# Designing an antibody Fv against ribosomal protein uL29

The target is the bacterial large ribosomal subunit protein uL29: MKEIKDLNLKELKKLNDLDEKALKAELSTSAKNLYVLSMKKEVGELKQTHLIKALRRYIAQVKTVANSKGLNIG

The starting Fv, with its heavy and light chains each numbered sequentially: VH: EVQLVESGGGLVQPGGSLRLSCAASGFTLSDYAIHWVRQAPGKGLEWVAEFVQYLDAAYYADSVKGRFTISADTSKNTAYLQMNSLRAEDTAVYYCAREDDDDDSSGDYFFFAYWGQGTLVTVSS VL: DIQMTQSPSSLSASVGDRVTITCRASQSVASVLAWYQQKPGKAPKLLIYSASSLQSGVPSRFSGSRSGTDFTLTISSLQPEDFATYYCQQNLFPPLTFGQGTKVEIK

The two are predicted to dock like this:
Amino acid sequence: MKEIKDLNLKELKKLNDLDEKALKAELSTSAKNLYVLSMKKEVGELKQTHLIKALRRYIAQVKTVANSKGLNIG
Amino acid sequence: EVQLVESGGGLVQPGGSLRLSCAASGFTLSDYAIHWVRQAPGKGLEWVAEFVQYLDAAYYADSVKGRFTISADTSKNTAYLQMNSLRAEDTAVYYCAREDDDDDSSGDYFFFAYWGQGTLVTVSS
Amino acid sequence: DIQMTQSPSSLSASVGDRVTITCRASQSVASVLAWYQQKPGKAPKLLIYSASSLQSGVPSRFSGSRSGTDFTLTISSLQPEDFATYYCQQNLFPPLTFGQGTKVEIK
Repeated sequence: MKEIKDLNLKELKKLNDLDEKALKAELSTSAKNLYVLSMKKEVGELKQTHLIKALRRYIAQVKTVANSKGLNIG
Repeated sequence: EVQLVESGGGLVQPGGSLRLSCAASGFTLSDYAIHWVRQAPGKGLEWVAEFVQYLDAAYYADSVKGRFTISADTSKNTAYLQMNSLRAEDTAVYYCAREDDDDDSSGDYFFFAYWGQGTLVTVSS
Repeated sequence: DIQMTQSPSSLSASVGDRVTITCRASQSVASVLAWYQQKPGKAPKLLIYSASSLQSGVPSRFSGSRSGTDFTLTISSLQPEDFATYYCQQNLFPPLTFGQGTKVEIK
């Protein structure tokens, strides 16, 4: 995973169309990607450190959309 | 010391073009999202555009989409706003701002702590 | 797009008064909301981030709070230097929209 486009981040309109299962998948995938990038940063192997910020915002977006739907996804 | 300095404002006729610059110092431009925010005389703040260099992506307000283009020159640590097909309603002070996050370990919050002083664009016959 | 509805549009208050400005988001933005102060001829200045966190160097008379989609900026004892226009901004979902502003006049 080398570029932000490889993360397949979805816009708000698309996130609003996702069901509970799909939102859980987005959160799980994004959290795993964030963990991997955080480990690469710690060992000095991450060239695209900005990806961490993008994933943090996306995770917050996914959680916020889920809460607005009354869902508890994590 | 983090600083942002806008330049390139001026008087231009409707239908004309102008390029604004946002020169960054004290940080690497490509590590941050840079935003343009404008304020028409006597009016409120209006978000115009976001350039996320690390996404190779730009986002625009509907009011400027198709007419304005963000770019950056990393060798000069400078972002640009190319404004084409200018209209009278584009008259405003244009600010650039850096999107920051909380510097605690959570890193979950985003805000504009650093703004330039603004550059005035006047679109008038 | 997320609309930020700010109220009041303006207010007059005396030095020492408690001032409250509200901002409502058209949908949840969690706590990803900032408050800015702007004086004439100057760039906006960050006061509050994350709905309630005070920016370094900002006087403690400023505070922010959240209840669902409703956000509040409070000035506990208004000072002459607080004469300014105040804006909220949601920072979670592009476009990162601002409230229309609240002009605070000292009277």

Every structure and every conclusion about binding here is a computational prediction, not a measurement.

## Heavy F110M and light F93L

Heavy F110 in CDR-H3 packs against target R57, while light F93 in CDR-L3 lies against target L12, Q61, T64 and V65. What happens when they become methionine and leucine?

By the model, this variant is less likely to bind, so the starting design remains the reference, the best design so far. No reliable pose emerges. Both new side chains are hydrophobic, which suggests that a flat aromatic face matters at one or both sites, though their effects cannot be separated.

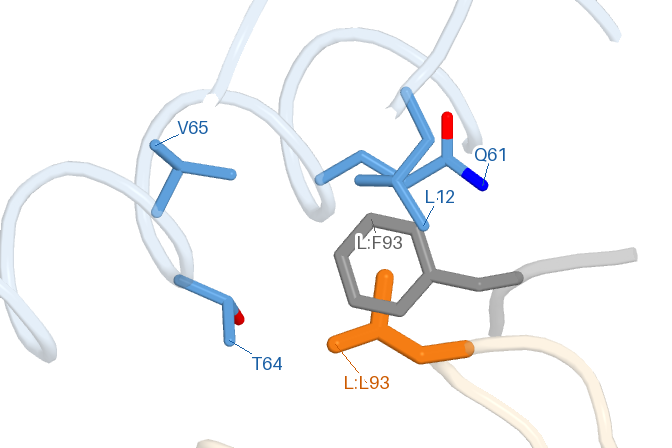
Light F93L is shown beside target L12, Q61, T64 and V65, with the old side chain gray, the new one orange and target residues blue. In every panel, a dashed line is a polar contact in that particular model; the discussion ignores those that don't recur across predictions.

## Heavy V52T

Heavy V52 in CDR-H2 makes no consistent contact with the target. Does a threonine here change anything?

The modelled likelihood of binding stays about the same, and the substitution is not kept. T52 makes no consistent contact either. Elsewhere, heavy F110 gains packing on target R56 and light F93 loses it on target L12. Threonine has nearly the shape of valine, and its hydroxyl apparently finds no partner.

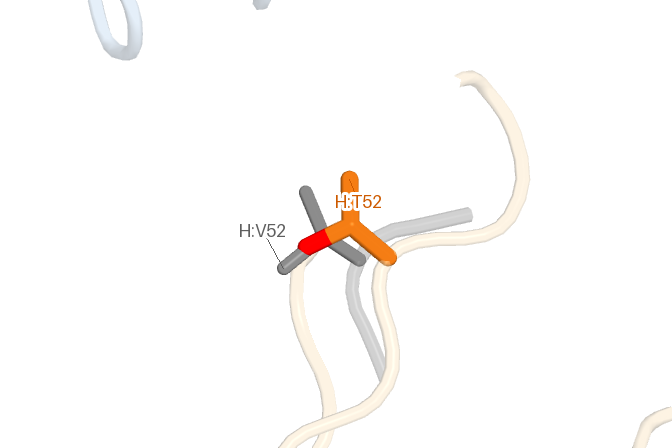
Heavy V52T is shown with no target residue near enough to draw.

## Light N91Y and L92M

In CDR-L3, light N91 only grazes target R57. Light L92 packs against target A60, Q61 and T64 and forms a backbone hydrogen bond with Q61. How do tyrosine and methionine fare in their places?

The pair makes binding less likely in the model, and both are dropped. The variant cannot be placed on the target with confidence. Tyrosine may crowd the loop, or flexible methionine may fit the target helix less well than branched leucine; either could be responsible.

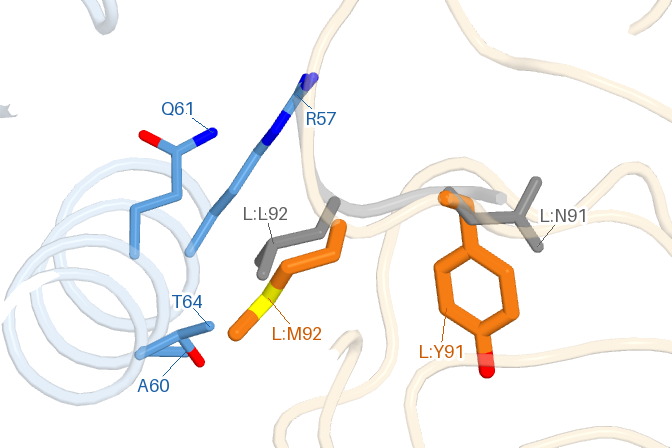
Light N91Y and L92M are shown with target R57, A60, Q61 and T64.

## Heavy D101W

Heavy D101 in CDR-H3 makes only marginal contact with target K53. What does tryptophan do here?

The model finds the variant less likely to bind, and D101 stays. There is no dependable pose to inspect. A plausible reading is that a small acid suits the positive surface around target K53 and R56 better than a bulky neutral ring.

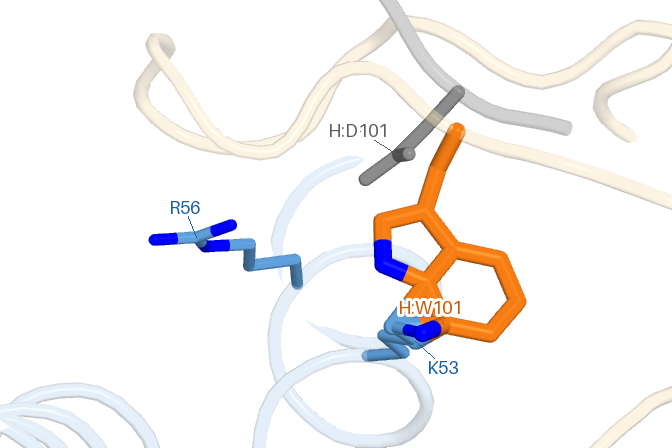
Heavy D101W is shown near target K53 and R56.

## Heavy Y54E and light A30G

Heavy Y54 in CDR-H2 packs on target H50 and hydrogen-bonds to it through the backbone. Light A30 in CDR-L1 just brushes target T64. What follows from glutamate and glycine at these positions?

Binding becomes far more likely, by the model, and this variant is the new reference. Heavy E54 still packs on target H50, makes a backbone hydrogen bond with Q48, and hydrogen-bonds to both the backbones and the side chains of T49 and H50. Heavy L55 also gains packing on H50, while light G30 still only brushes T64.

The target passes from a loop into a helix here, and a carboxylate is well suited to the exposed backbone NH groups at the start of a helix. That may explain the gain, but this variant alone cannot divide the credit between the substitutions.

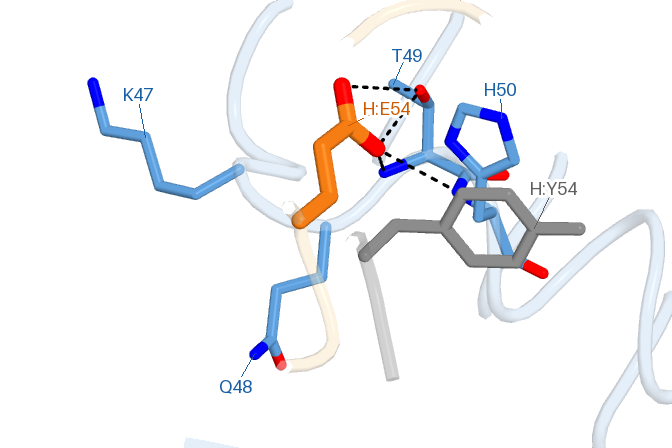
Heavy Y54E is shown with target K47, Q48, T49 and H50, with the old binder laid onto the new pose.

## Heavy E54Y

Heavy E54 hydrogen-bonds with target Q48, T49 and H50. What if it returns to tyrosine while light G30 stays?

This variant is predicted to be less likely to bind, so E54 is retained. Y54 packs on target H50 and L51 but keeps only a backbone hydrogen bond to H50. Heavy V52 loses its packing on H50, and heavy L55 loses Q48 and L51. With position 54 isolated, glutamate earns at least part of the earlier gain, probably through its hydrogen bonds.

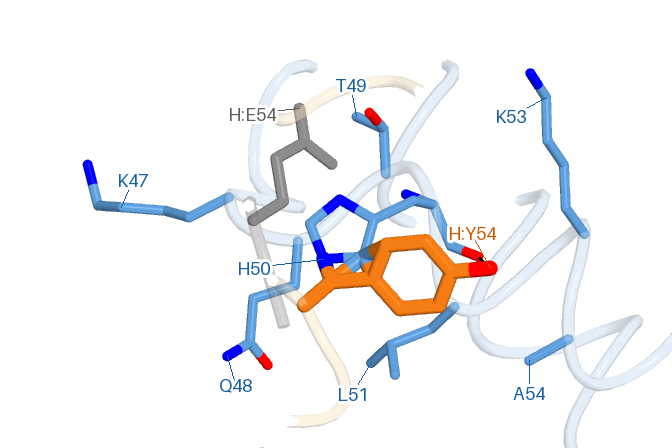
Heavy E54Y is shown with target K47, Q48, T49, H50, L51, K53 and A54.

## Heavy D108Y

Heavy D108 in CDR-H3 barely reaches target R56 and A60. How does tyrosine compare?

The model rates the variant more likely to bind, and it becomes the reference. Y108 packs against target R56 and R57, and heavy D103 gains a salt bridge with R56. Arginine offers a long aliphatic stem and a flat guanidinium group, both good partners for an aromatic ring. Such packing seems to be worth more than a negative charge that hardly reaches the target.

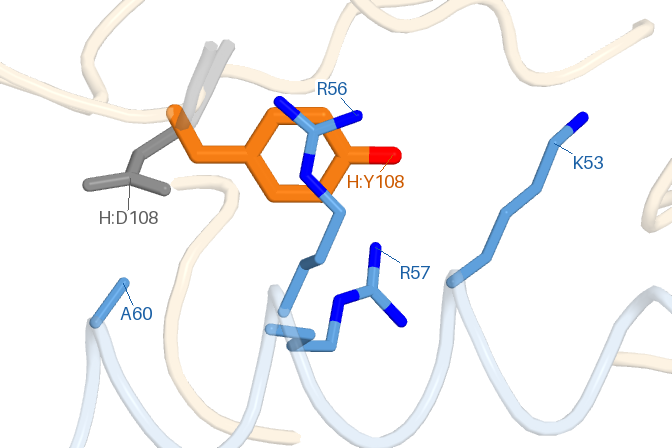
Heavy D108Y is shown with target K53, R56, R57 and A60.

## Heavy E50W

Heavy E50 in CDR-H2 forms a salt bridge with target R57. What is the effect of tryptophan in its place?

Binding is far less likely according to the model, and the substitution is discarded. W50 scarcely touches R57. Heavy L55 loses its packing on target Q48 and H50, and heavy D101 trades its salt bridge with target K53 for one with R56. Heavy F110 gains packing on R56 and light N91 a backbone hydrogen bond with R57, without making up the loss. The large ring probably disturbs the surrounding fit, so the cost need not come from the missing charge alone.

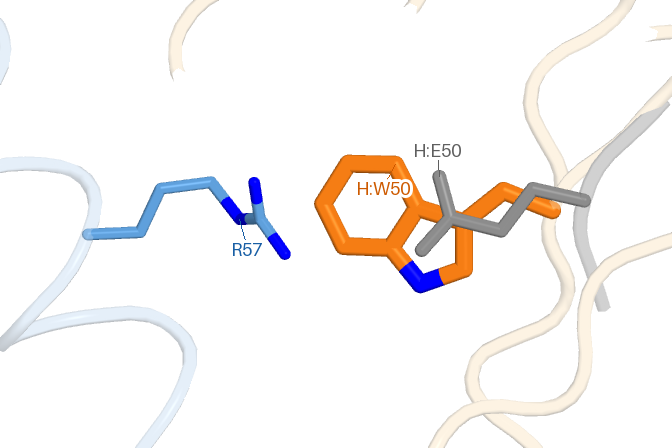
Heavy E50W is shown beside target R57.

## Light F93R

In the reference, light F93 packs against target L12, Q61 and V65. How does arginine fare on this surface?

The variant is far less likely to bind, by the model, and F93 stays. No convincing pose is found. Target L12 and V65 form a hydrophobic patch, and placing a charge against it is likely to be costly, especially when an aromatic ring is given up.

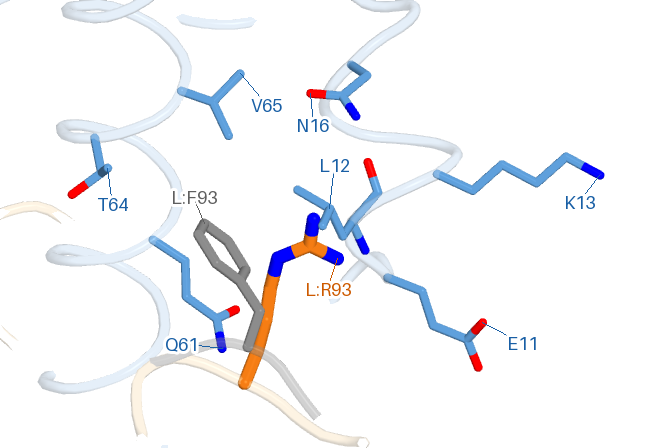
Light F93R is shown with target E11, L12, K13, N16, Q61, T64 and V65, with the variant laid onto the earlier design's pose.

## Heavy V52T with E54 and Y108 present

Heavy V52 now packs against target H50. What does threonine do in this setting?

Here the model judges binding more likely, making this variant the reference. T52 also packs on H50, but the pose shifts. Heavy A33 gains packing on target K53, and heavy E54 comes to lie against target E3 despite their like charges. Three interactions disappear: the salt bridge from heavy E50 to target R57, and the backbone hydrogen bonds from heavy D31 to H50 and from E54 to Q48.

These contacts do not clearly explain the gain. They do suggest that the E50 salt bridge is dispensable, and the two V52T results show that a substitution's effect can depend on its background.

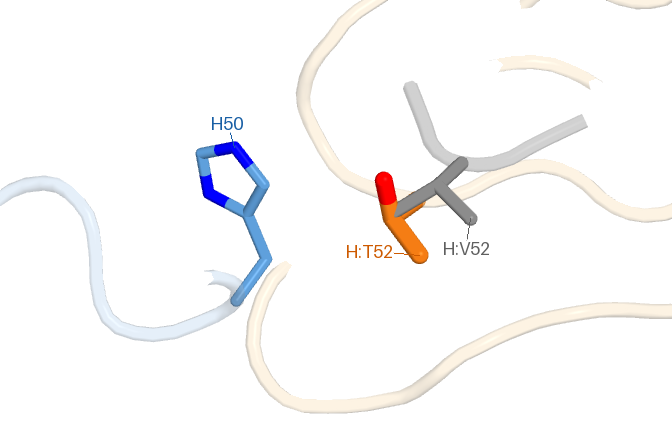
Heavy V52T is shown beside target H50.

## Heavy F110D

Heavy F110 packs on target R56 and R57. What happens with aspartate next to these arginines?

The predicted chance of binding falls, and F110 is kept. D110 forms a salt bridge with target K53 instead, and the pose shifts. Heavy D31 and E54 regain their backbone hydrogen bonds with target H50 and Q48, while heavy A33 leaves K53 and E54 leaves E3. A new salt bridge apparently does not replace a ring lying against the arginines.

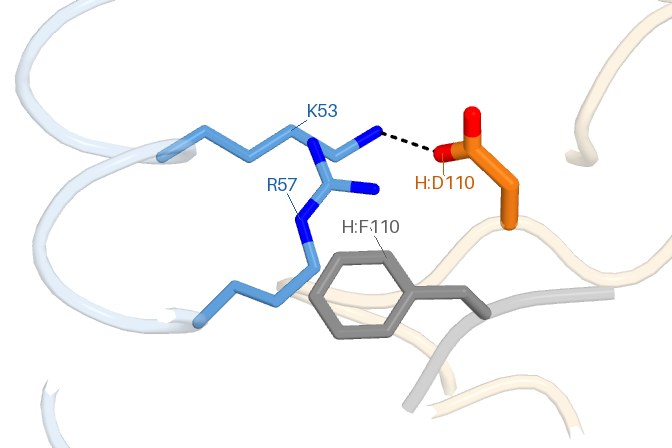
Heavy F110D is shown with target K53 and R57, with the old binder laid onto the new pose.

## Heavy Y108D and A113D

Heavy Y108 now packs against target L34, R56 and I59, whereas heavy A113, also in CDR-H3, has no lasting target contact. What comes of making both aspartate?

The model makes this variant far less likely to bind, and neither substitution is carried forward. Neither aspartate holds a contact with the target. Heavy D101 loses its salt bridges with target K53 and R56, and heavy A33 loses K53, although heavy D100 and F110 pick up contacts with that lysine. Lost tyrosine packing is a plausible cause, but D113 could also unsettle the loop.

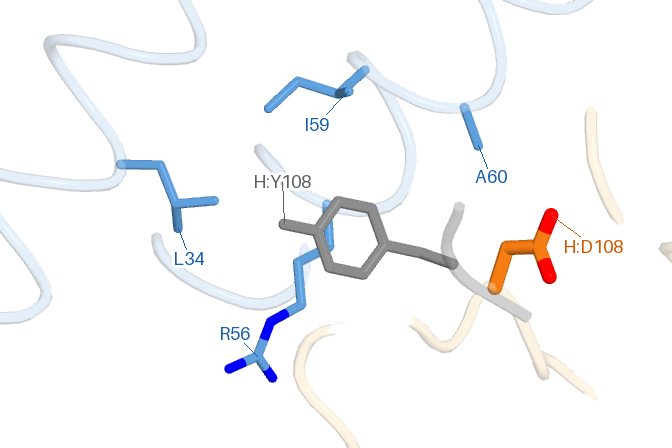
Heavy Y108D is shown with target L34, R56, I59 and A60.

## Heavy Y108Q and light F93T

Heavy Y108 covers target L34, R56 and I59, and light F93 packs on target L12 and Q61. How do the neutral polar residues glutamine and threonine perform there?

Together they leave the Fv far less likely to bind in the model, so the reference stands. Q108 packs on target I59 and A60 but no longer on L34 or R56. T93 hydrogen-bonds to Q61 and loses L12. Heavy E54 also loses its contacts with target I4, while heavy E50 regains its salt bridge with R57. Both sites give up an aromatic ring and a leucine contact, which probably matters, though the share of each is unknown.

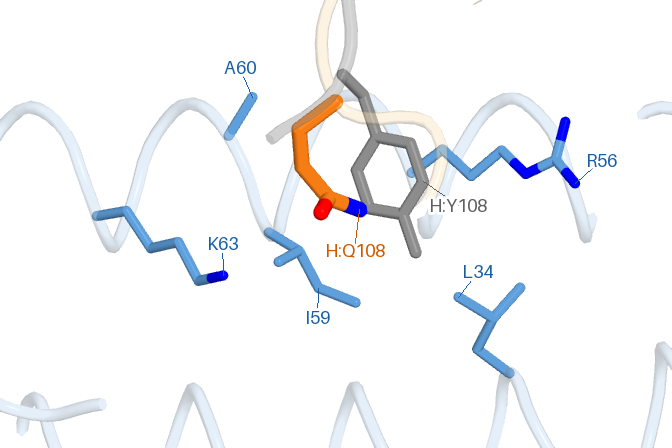
Heavy Y108Q is shown with target L34, R56, I59, A60 and K63.

## Heavy E99V

Heavy E99 in CDR-H3 forms salt bridges with target K53 and R57. What does valine do at this position?

By the model, binding is less likely, and E99 remains. V99 has no consistent target contact, and the pose shifts. Heavy E50 pairs with R57 again and heavy D31 and E54 recover their backbone hydrogen bonds, but heavy A33 loses K53. Glutamate's reach and charge appear to matter here, since it engages two basic residues at once.

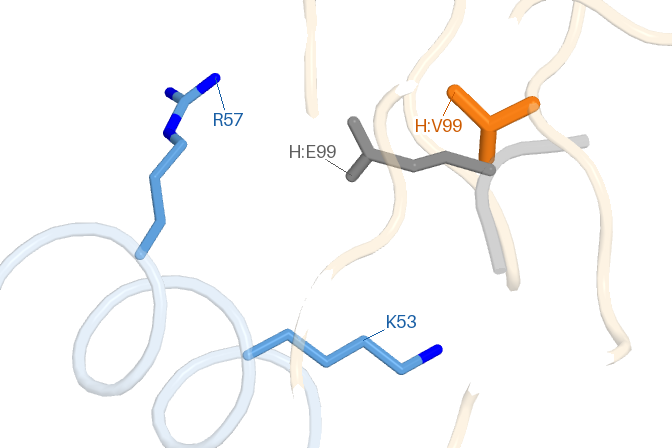
Heavy E99V is shown with target K53 and R57.

## Heavy Y108D

Heavy Y108 rests against target L34, R56 and I59. What does aspartate do here when heavy A113 is left unchanged?

The variant is modelled as far less likely to bind, and Y108 is retained. D108 only grazes R56. Heavy A33 and E99 lose their contacts with target K53, and heavy E54 loses its packing on target I4. Y108D is thus enough for a large loss without A113D. The ring probably both covers a partly hydrophobic patch and steadies the wider pose.

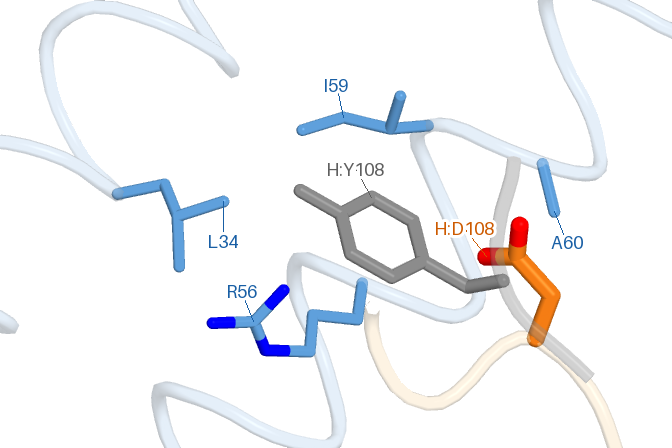
Heavy Y108D is shown on its own with target L34, R56, I59 and A60.

## The resulting design

The best design overall carries heavy V52T, Y54E and D108Y, together with light A30G, which is never tested alone. By the model, it is far more likely to bind than the starting Fv, and its interface is predicted with confidence.

Its sequence is: VH: EVQLVESGGGLVQPGGSLRLSCAASGFTLSDYAIHWVRQAPGKGLEWVAEFTQELDAAYYADSVKGRFTISADTSKNTAYLQMNSLRAEDTAVYYCAREDDDDDSSGYYFFFAYWGQGTLVTVSS VL: DIQMTQSPSSLSASVGDRVTITCRASQSVGSVLAWYQQKPGKAPKLLIYSASSLQSGVPSRFSGSRSGTDFTLTISSLQPEDFATYYCQQNLFPPLTFGQGTKVEIK

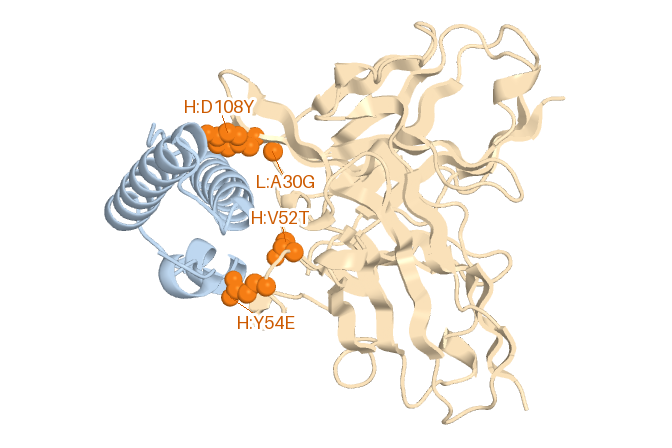
The whole final complex is shown with the target pale blue, the binder pale orange and the side chains that differ from the start as orange spheres.

## What this target wants from a binder

The predictions favor both acids and aromatic rings around target K53, R56 and R57, each in its own place. Heavy E99, D101 and D103 supply the salt bridges. Heavy F110 packs on the two arginines, and heavy Y108 spans R56 and the hydrophobic L34 and I59.

Around target H50 and I4, the model favors glutamate at heavy 54 for hydrogen bonding and packing. With E54 and Y108 present, it also prefers threonine to valine at heavy 52. Heavy Q53 adds a hydrogen bond to target T49.

On the light chain, the favored designs keep L92 against target A60, Q61 and T64, and the aromatic F93 against L12 and Q61. Light N91 makes a backbone hydrogen bond with target R57, while light I2 and Q27 add packing on L12.

The predictions argue against tryptophan at heavy 50 or 101, valine at heavy 99, arginine at light 93, and aspartate at heavy 108 or 110. Although this target surface is positively charged, trading a well-packed ring for another acid makes binding less likely in the model.